# Remodelling a two-helix minibinder against a RusA family endodeoxyribonuclease

The surface considered here belongs to a RusA family crossover junction endodeoxyribonuclease from *Clostridioides difficile*, an enzyme family that cuts branched DNA junctions. It combines a helix, an edge of strand and nearby loops. The binder is a 69-residue minibinder, essentially two helices joined by a loop.

Target sequence: MKVNFIIDGEPVGKERPRMNTYTKRTYTPNKTRDYEELIRWLYQSKVKHYFTGYIKMTIRCYYSIAKSNSKKVKEQKRNNVLRPSKKPDIDNVVKIMADALNEIAYKDDTHIVEVVASKYYSDRPRVEVELEEVI

Starting design: GPYRLPADLDELFGDLVDELQRAAAAAAADGDDGDDDAQDAYFKVVRELRDELRAPNGRRRRRLALRQR

Predicted structure:
């Protein structure tokens, strides 16, 4: 079984829990929570599949190309000669994706046994996600 | 089940995804990768879409009608 979906917008990664220095409490930033809810909503609305076996997760992150870049740099970014070396880090994108889909696409992310994640530039910033059941 | 959208929500879902895509394009078009204002505008749309899809049917239908004007 193989399913895929797209989250339009600049890639977003899981931020570390923050401590409110006044209260000493940890909390998740609102944007991280909102993005996780968007991921869950897109999956539930477009895919509607629940995995019970082993899962391979593939993530392709497409970062925006700045308007201020020269024509040459823009072309190098479009052709993947230049790759993104900027935040969010790819591991944080994997983390937010895996966390968001707990109890939605699978029971928990311990079912994910293989991950492939890549950074690219694109004129259409987005995150492409594929889940595939493996033997 | 609760994950399955009724037929009238399929149209709303398509419209909301289109709105998200436009917001993402607008945020990217404002340029610099670190522009907090563009990202804030994008997340405002994310929150609105979330609220619209979880709202009672009356609110969802009202928002859809406003978009078609």
């Amino acid at each position: 079984m193989k399913v895929n979906f797209i989250i339009d917008g600049e890639p977003v990664g899981k931020e570390r829990p923050r401590m409110n220095t006044y209260t000493k409490r940890t909390y998740t930033p609102n944007k991280t929570r909102d993005y996780e809810e968007l991921i869950r909503w897109l999956y539930q609305s477009k895919v509607k599949h629940y995995f019970t076996g082993y899962i391979k997760m593939t993530i392709r992150c497409y970062y925006s190309i700045a308007k201020s870049n020269s024509k040459k740099v823009k072309e190098q970014k479009r052709n993947n000669v230049l790759r993104p070396s900027k935040k969010p880090d790819i591991d944080n994108v994997v983390k937010i994706m895996a966390d968001a889909l707990n109890e939605i696409a699978y029971k928990d992310d311990t079912h994910i046994v293989e991950v492939v994640a890549s950074k690219y530039y694109s004129d259409r910033p987005r995150v492409e996600v594929e889940l595939e059941e493996v033997i | 089940g609760p994950y399955r959208l009724p037929a009238d929500l399929d149209e709303l879902f398509g419209d909301l995804v289109d709105e998200l895509q436009r917001a993402a394009a607008a945020a990217a078009a404002d340029g610099d990768d670190g522009d907090d204002d563009a990202q804030d505008a994008y997340f405002k749309v994310v929150r609105e879409l979330r609220d619209e899809l979880r709202a009672p049917n009356g609110r969802r239908r009202r928002r859809l009608a406003l978009r078609q004007r």

On the target, the helix offers a greasy patch, Leu38, Trp41 and Leu42, ringed by charged residues: Lys31, Arg33, Asp34, Glu37 and Lys46. Beside it lie the strand residues Ile6 to Asp8, the loop from Ser64 to Lys67, and Lys48 and Tyr50. The structures and the verdicts on binding are all computed, not measured, and whether any of these designs binds in reality is unknown. The starting design has no confidently predicted placement on the target, so its contacts cannot be described. It is the first running best.

## Serine in place of Gly31, proline in place of Asp33

Both mutations fall in the binder's interhelical loop. Serine adds a small polar side chain, while proline removes an acid and stiffens the backbone. What the old residues touch is unknown.

Computed binding is essentially unchanged, and the running best stays as it was. The mutant has no trustworthy placement either, so the contacts offer no explanation.

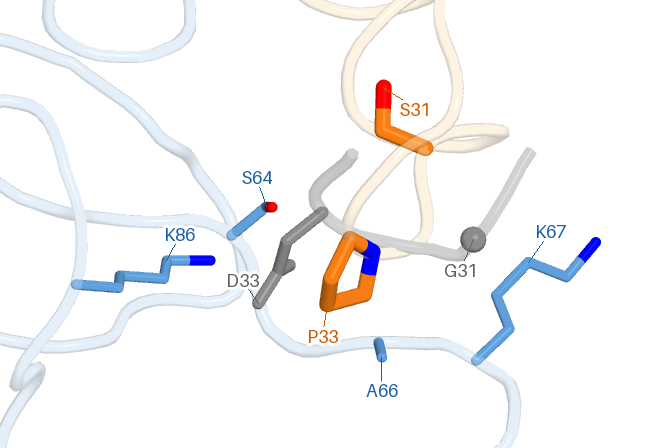
Close-up of serine in place of Gly31 and proline in place of Asp33, with old side chains gray, new ones orange and the target's Ser64, Ala66, Lys67 and Lys86 blue. Here and below, any dashes link polar atoms that lie close in one sampled model; a bond that most other predictions lack is treated as absent in the text.

## Phenylalanine in place of Tyr3, leucine in place of Arg4, valine in place of Leu5, lysine in place of Tyr42

Three mutations sit in the binder's N-terminal loop; the fourth puts a charged chain in the second helix. The old contacts are again unresolved.

This mutant is predicted to be harmful, and none of its mutations is kept. With neither pose settled, the loss cannot be assigned to any one of the four.

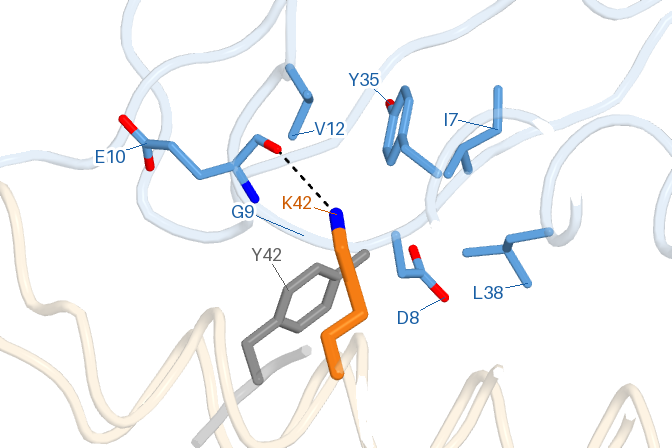
Close-up of lysine in place of Tyr42, near the target's Ile7, Asp8, Gly9, Glu10, Val12, Tyr35 and Leu38.

## Alanine in place of Gly14, valine in place of Ala27, proline in place of Asp33, isoleucine in place of Val46

The first two mutations lie in helix one, proline returns in the loop, and isoleucine lengthens a greasy side chain in helix two. No prior contacts can be given.

Computed binding goes up, and all four mutations are carried forward. The binder now has a describable pose: Ile46 packs against the target's Asp34 and Leu38, and Ala14 grazes Ser45, while Val27 and Pro33 make no steady contact. The larger greasy surface of Ile46 may contribute, but the four changes are not separated.

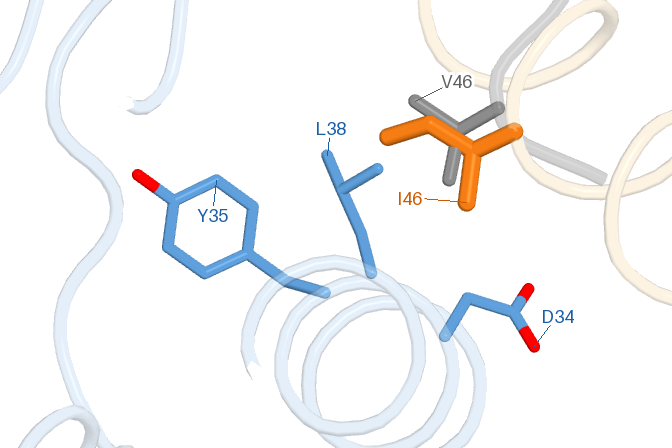
Close-up of isoleucine in place of Val46, near the target's Asp34, Tyr35 and Leu38.

## Tyrosine in place of Asp10, serine in place of Ala28

In the running best, the binder's Asp10 forms a salt bridge with the target's Lys48. Ala28, further along the same helix, has no steady contact.

The pair is expected to hurt binding badly, and the running best stands. The confident pose disappears. Tyrosine carries no negative charge to pair with Lys48, which probably matters, though serine's share is unknown.

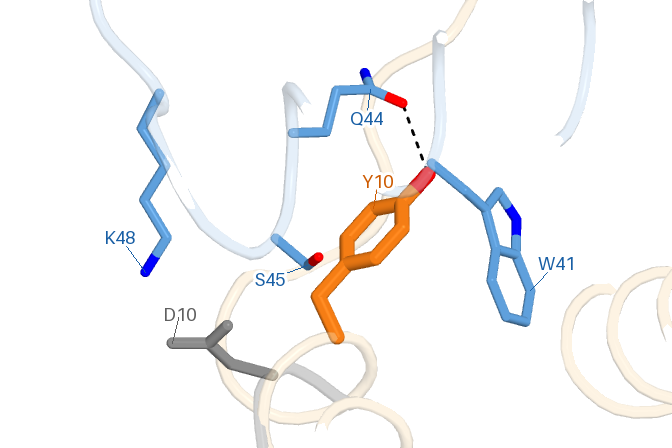
Close-up of tyrosine in place of Asp10, near the target's Trp41, Gln44, Ser45 and Lys48.

## Valine in place of Asp10, glutamate in place of Asp30, phenylalanine in place of Tyr42

Asp10 again gives up its salt bridge with Lys48. Asp30, at the end of helix one, touches nothing steadily. Tyr42, in helix two, packs on the target's Asp8 and Gly9, and its side chain hydrogen-bonds to the backbone of Asp8.

Computed binding goes down sharply; nothing is kept. No confident contacts remain. Phenylalanine keeps the ring but lacks the hydroxyl, and valine lacks the charge, so two polar links are probably lost together.

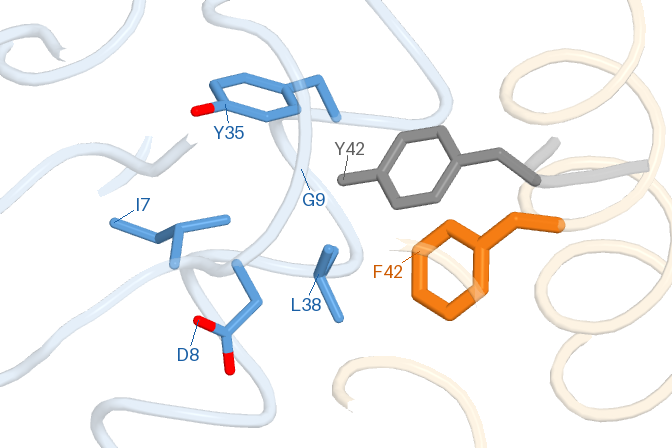
Close-up of phenylalanine in place of Tyr42, near the target's Ile7, Asp8, Gly9, Tyr35 and Leu38.

## Threonine in place of Ala24, threonine in place of Asp30

Ala24 sits in helix one, packed on the target's Asp8. Asp30 still has no steady partner.

The double mutant is predicted to be severely harmful, leaving the running best in place. Its placement is no longer reliable. Threonine is bulkier than alanine, so crowding beside Asp8 is a plausible cause, but the change at position 30 may also contribute.

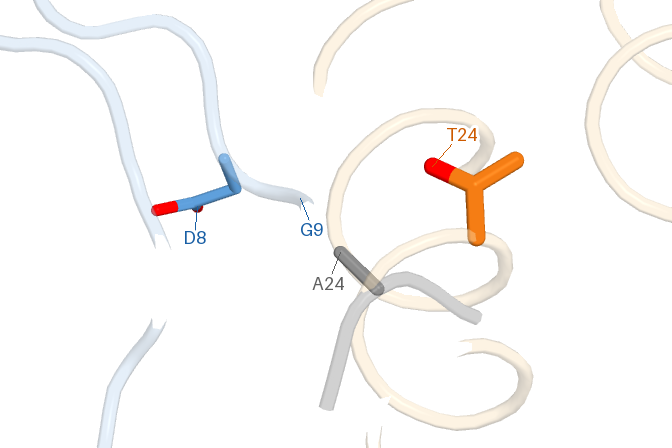
Close-up of threonine in place of Ala24, near the target's Asp8 and Gly9.

## Glutamate in place of Tyr3, methionine in place of Ala24, arginine in place of Gln68

Tyr3, in the N-terminal loop, packs on the target's Gln44. Ala24 rests on Asp8, and Gln68, near the C-terminus, has no steady contact.

A large drop in computed binding follows, and the mutations are dropped. No dependable pose survives. Methionine's long side chain may not fit where alanine did, although the loss of Tyr3's ring could matter as well.

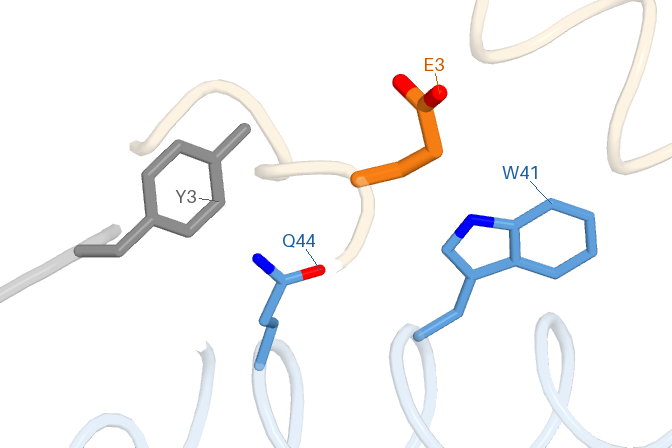
Close-up of glutamate in place of Tyr3, with the mutant laid onto the earlier design's pose, near the target's Trp41 and Gln44.

## Glutamate in place of Ala24, glutamate in place of Tyr42

Both old residues border the target's Asp8: Ala24 packs on it, and Tyr42 packs on it and on Gly9 while hydrogen-bonding to the backbone of Asp8.

These mutations are expected to hurt a great deal, so the running best is unchanged. The predicted interface is lost. Two new acids near an existing one would probably repel it, but which does more damage cannot be told.

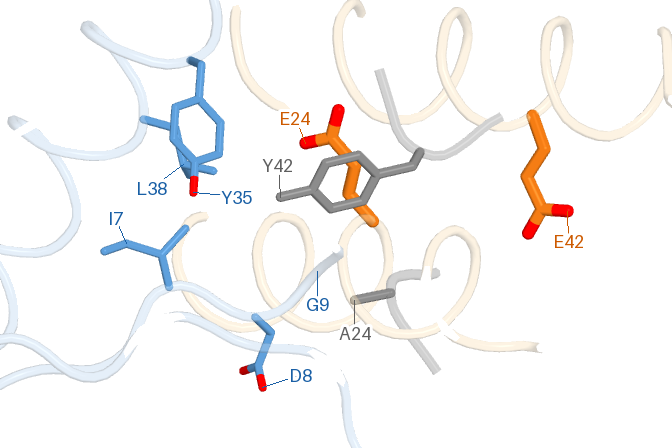
Close-up of glutamate in place of Tyr42 and of Ala24, with the mutant laid onto the earlier design's pose, near the target's Ile7, Asp8, Gly9, Tyr35 and Leu38.

## Tyrosine in place of Leu20, glutamate in place of Asp40, alanine in place of Leu53

Leu20, in helix one, packs on the target's Leu38. In helix two, Asp40 forms a salt bridge with Lys31, and Leu53 packs on Trp41.

Computed binding falls far below that of the running best, which remains. No contact can be placed with confidence. Alanine offers Trp41 much less greasy surface than leucine, a likely part of the loss; the other two changes remain entangled with it.

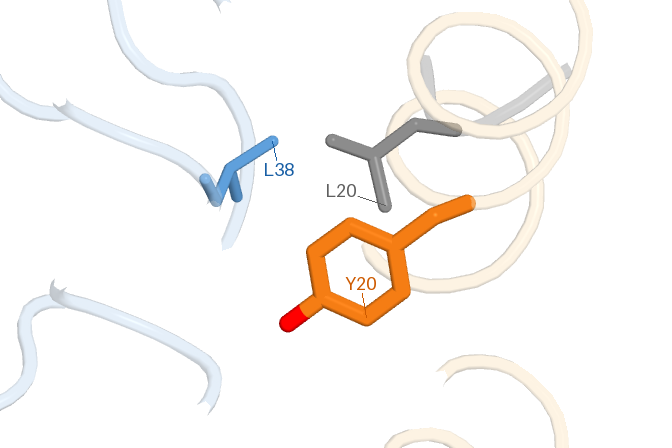
Close-up of tyrosine in place of Leu20, near the target's Leu38.

## Valine in place of Pro2, methionine in place of Gln21

Pro2, in the N-terminal loop, only brushes the target's Tyr50. Gln21, in helix one, packs on Asp8 and hydrogen-bonds to it.

The mutant is predicted to be very harmful and is not adopted. Its pose is unresolved. Methionine's side chain cannot replace glutamine's hydrogen bond, which probably counts against it, though valine was changed in alongside.

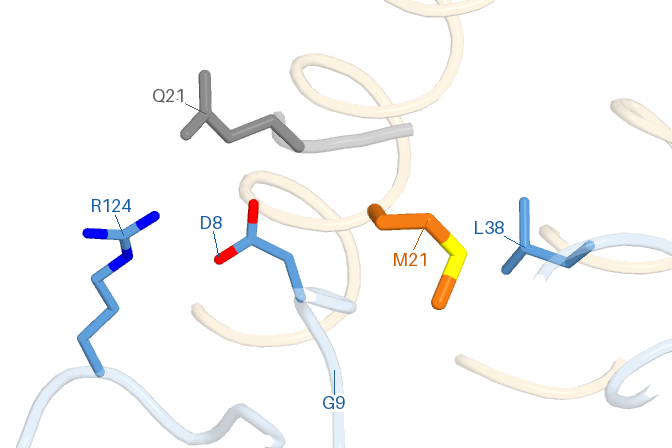
Close-up of methionine in place of Gln21, near the target's Asp8, Gly9, Leu38 and Arg124.

## Lysine in place of Ala23, alanine in place of Asp37

Ala23 lies in helix one and Asp37 at the start of helix two. Neither has a steady contact with the target.

The pair is expected to help, and both mutations join the running best. The new residues still touch nothing steadily. Elsewhere, the binder's Pro33 now packs on the target's Pro125, and Arg50 forms a salt bridge with Glu37. Why distant changes should produce this is not evident from the contacts.

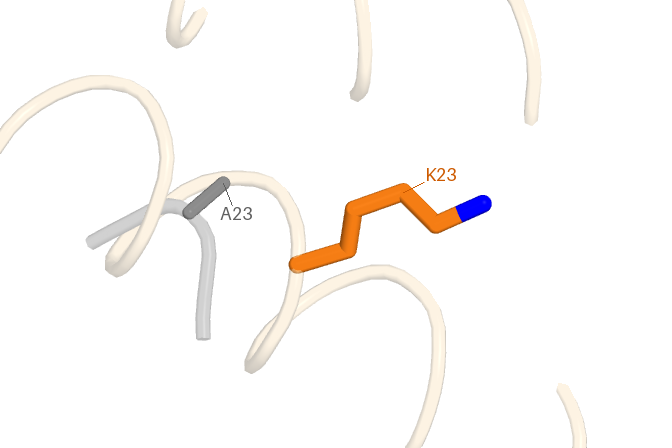
Close-up of lysine in place of Ala23, with no target residue close enough to be drawn.

## Leucine in place of Phe13, valine in place of Leu53

Phe13, in helix one, packs on the target's Trp41, Gln44 and Ser45. Leu53 approaches Trp41 from helix two.

Computed binding goes down by a wide margin, and neither mutation is retained. The confident pose vanishes. Both replacements are smaller, and leucine also lacks an aromatic ring, so weaker packing around Trp41 is a reasonable inference.

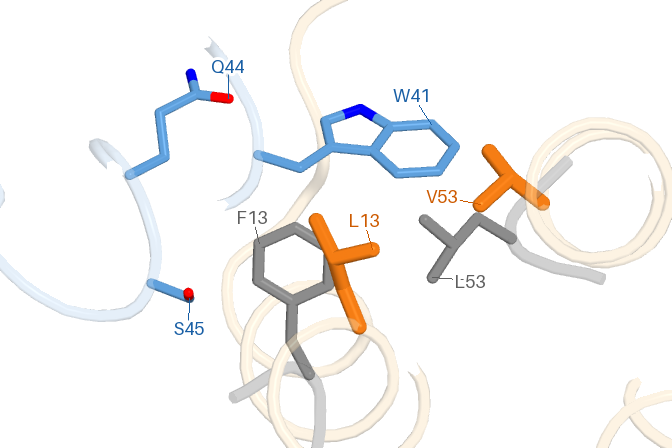
Close-up of leucine in place of Phe13 and valine in place of Leu53, near the target's Trp41, Gln44 and Ser45.

## Tryptophan in place of Phe13, leucine in place of Val45

Phe13 has the same packing partners, Trp41, Gln44 and Ser45. Val45, in helix two, makes no steady contact with the target.

Again the mutant is predicted to be strongly harmful, and the running best holds. No reliable contacts are left. Tryptophan is aromatic but larger than phenylalanine, so it may be too big for this spot; leucine's effect is not isolated.

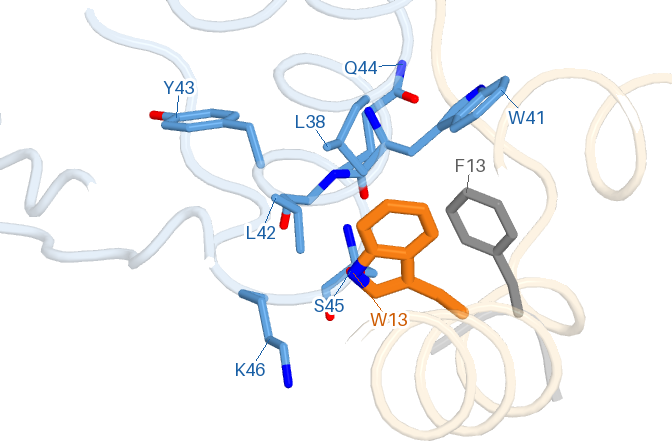
Close-up of tryptophan in place of Phe13, with the mutant laid onto the earlier design's pose, near the target's Leu38, Trp41, Leu42, Tyr43, Gln44, Ser45 and Lys46.

## Threonine in place of Asp10, tyrosine in place of Phe13, aspartate in place of Gly31, tyrosine in place of Asp32

Asp10 pairs with Lys48, and Phe13 packs on Trp41, Gln44 and Ser45. In the loop, Gly31 hydrogen-bonds through its backbone to the target's Lys67. Asp32 packs on Ala66 and Lys67, and its side chain hydrogen-bonds to the backbone of Lys67.

Together the four are expected to hurt binding greatly; none is carried forward. The interface is no longer resolved. Losing acids near Lys48 and Lys67 probably contributes, but four simultaneous changes prevent a firmer reading.

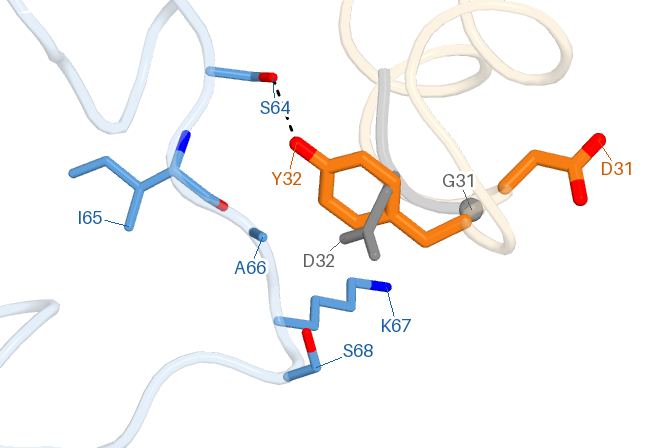
Close-up of tyrosine in place of Asp32 and aspartate in place of Gly31, near the target's Ser64, Ile65, Ala66, Lys67 and Ser68.

## Glycine in place of Ala25, phenylalanine in place of Pro56, valine in place of Leu66

Ala25, in helix one, lightly touches the target's Asp8 and Gly9. Pro56 and Leu66, in helix two, have no steady contact.

Computed binding goes up by a large margin, and all three mutations are kept. Gly25 still brushes Asp8, while Phe56 and Val66 remain clear of the target. Elsewhere, Leu20 gains packing on Trp41, Gln21 a side-chain hydrogen bond to the backbone of Ile6, and Ala28 packing on Gly9. Gly31 loses its bond to Lys67, Pro33 its packing on Pro125, and Leu49 its packing on Trp41. Glycine's smaller size may let helix one settle differently, but the contacts do not prove it.

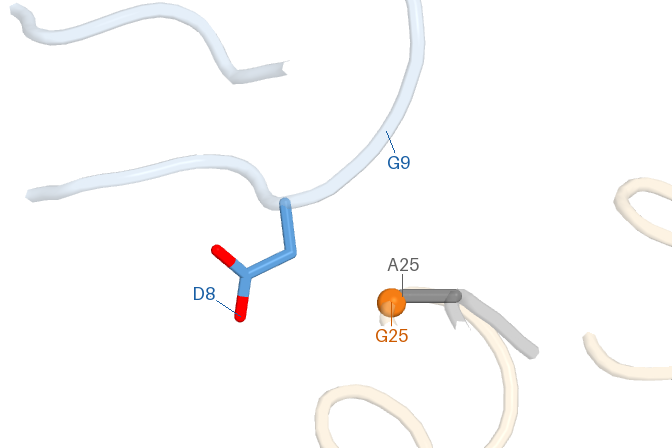
Close-up of glycine in place of Ala25, near the target's Asp8 and Gly9.

## Glutamate in place of Asp10, isoleucine in place of Leu20, glutamate in place of Gln21

All three positions are in helix one. Asp10 pairs with Lys48, and Leu20 packs on Leu38 and Trp41. Gln21 packs on Asp8 and Leu42, and its side chain hydrogen-bonds to the backbone of Ile6 and Asp8.

The mutant is predicted to be far worse, so the running best stays. Glu10 only grazes Lys48, Ile20 only grazes Leu38, and Glu21 still packs on Asp8 but sets a like charge beside it. That repulsion is a probable cost, compounded by the weaker contacts at the other two positions.

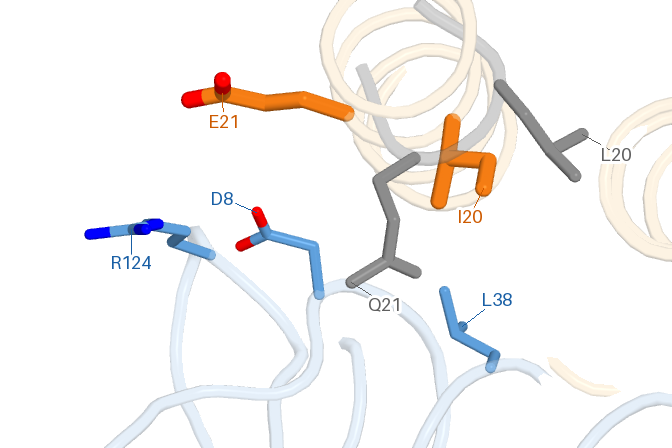
Close-up of glutamate in place of Gln21 and isoleucine in place of Leu20, with the old binder laid onto the new pose, near the target's Asp8, Leu38 and Arg124.

## The final design

The overall best is the mutant that introduced Gly25, Phe56 and Val66, built on the earlier accepted changes. It is predicted to bind far better than the starting design, with a confident interface.

Final design: GPYRLPADLDELFADLVDELQRKAGAVAADGDPGDDAAQDAYFKVIRELRDELRAFNGRRRRRLAVRQR

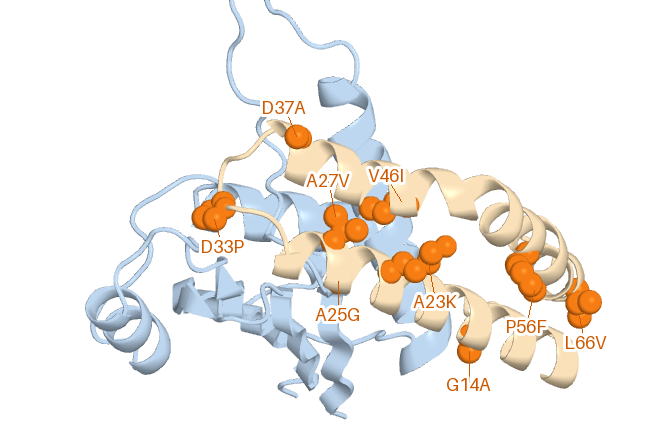
The whole final complex, with the target pale blue, the binder pale orange and the side chains that differ from the start shown as orange spheres.

## What this target wants from a binder

The predictions favor a greasy core around the target's Trp41 and Leu38. The binder's Phe13, Val17, Leu20 and Leu53 pack on Trp41, and Leu20 and Ile46 on Leu38. Phe13 appears closely matched: mutants with leucine, tryptophan or tyrosine there all fare far worse, though always alongside other changes.

Around that core, charges should be complementary. Asp10 suits Lys48, Asp18 suits Lys46, and Arg47 and Arg54 suit Asp34 and Glu37. At position 10, even glutamate keeps only a faint contact, so length seems to matter as well as charge.

Near Asp8, the predictions favor small or neutral polar side chains: alanine at 24, glutamine at 21 and tyrosine at 42. Added bulk at 24, or acids at any of these three positions, is best avoided, with the caution that each was tested in company. In the loop, Asp32 suits Lys67, and Pro33 packs against Ser64 to Ala66. Finally, changes that never touch the target can accompany sizeable predicted gains, so contacts alone do not tell the whole story.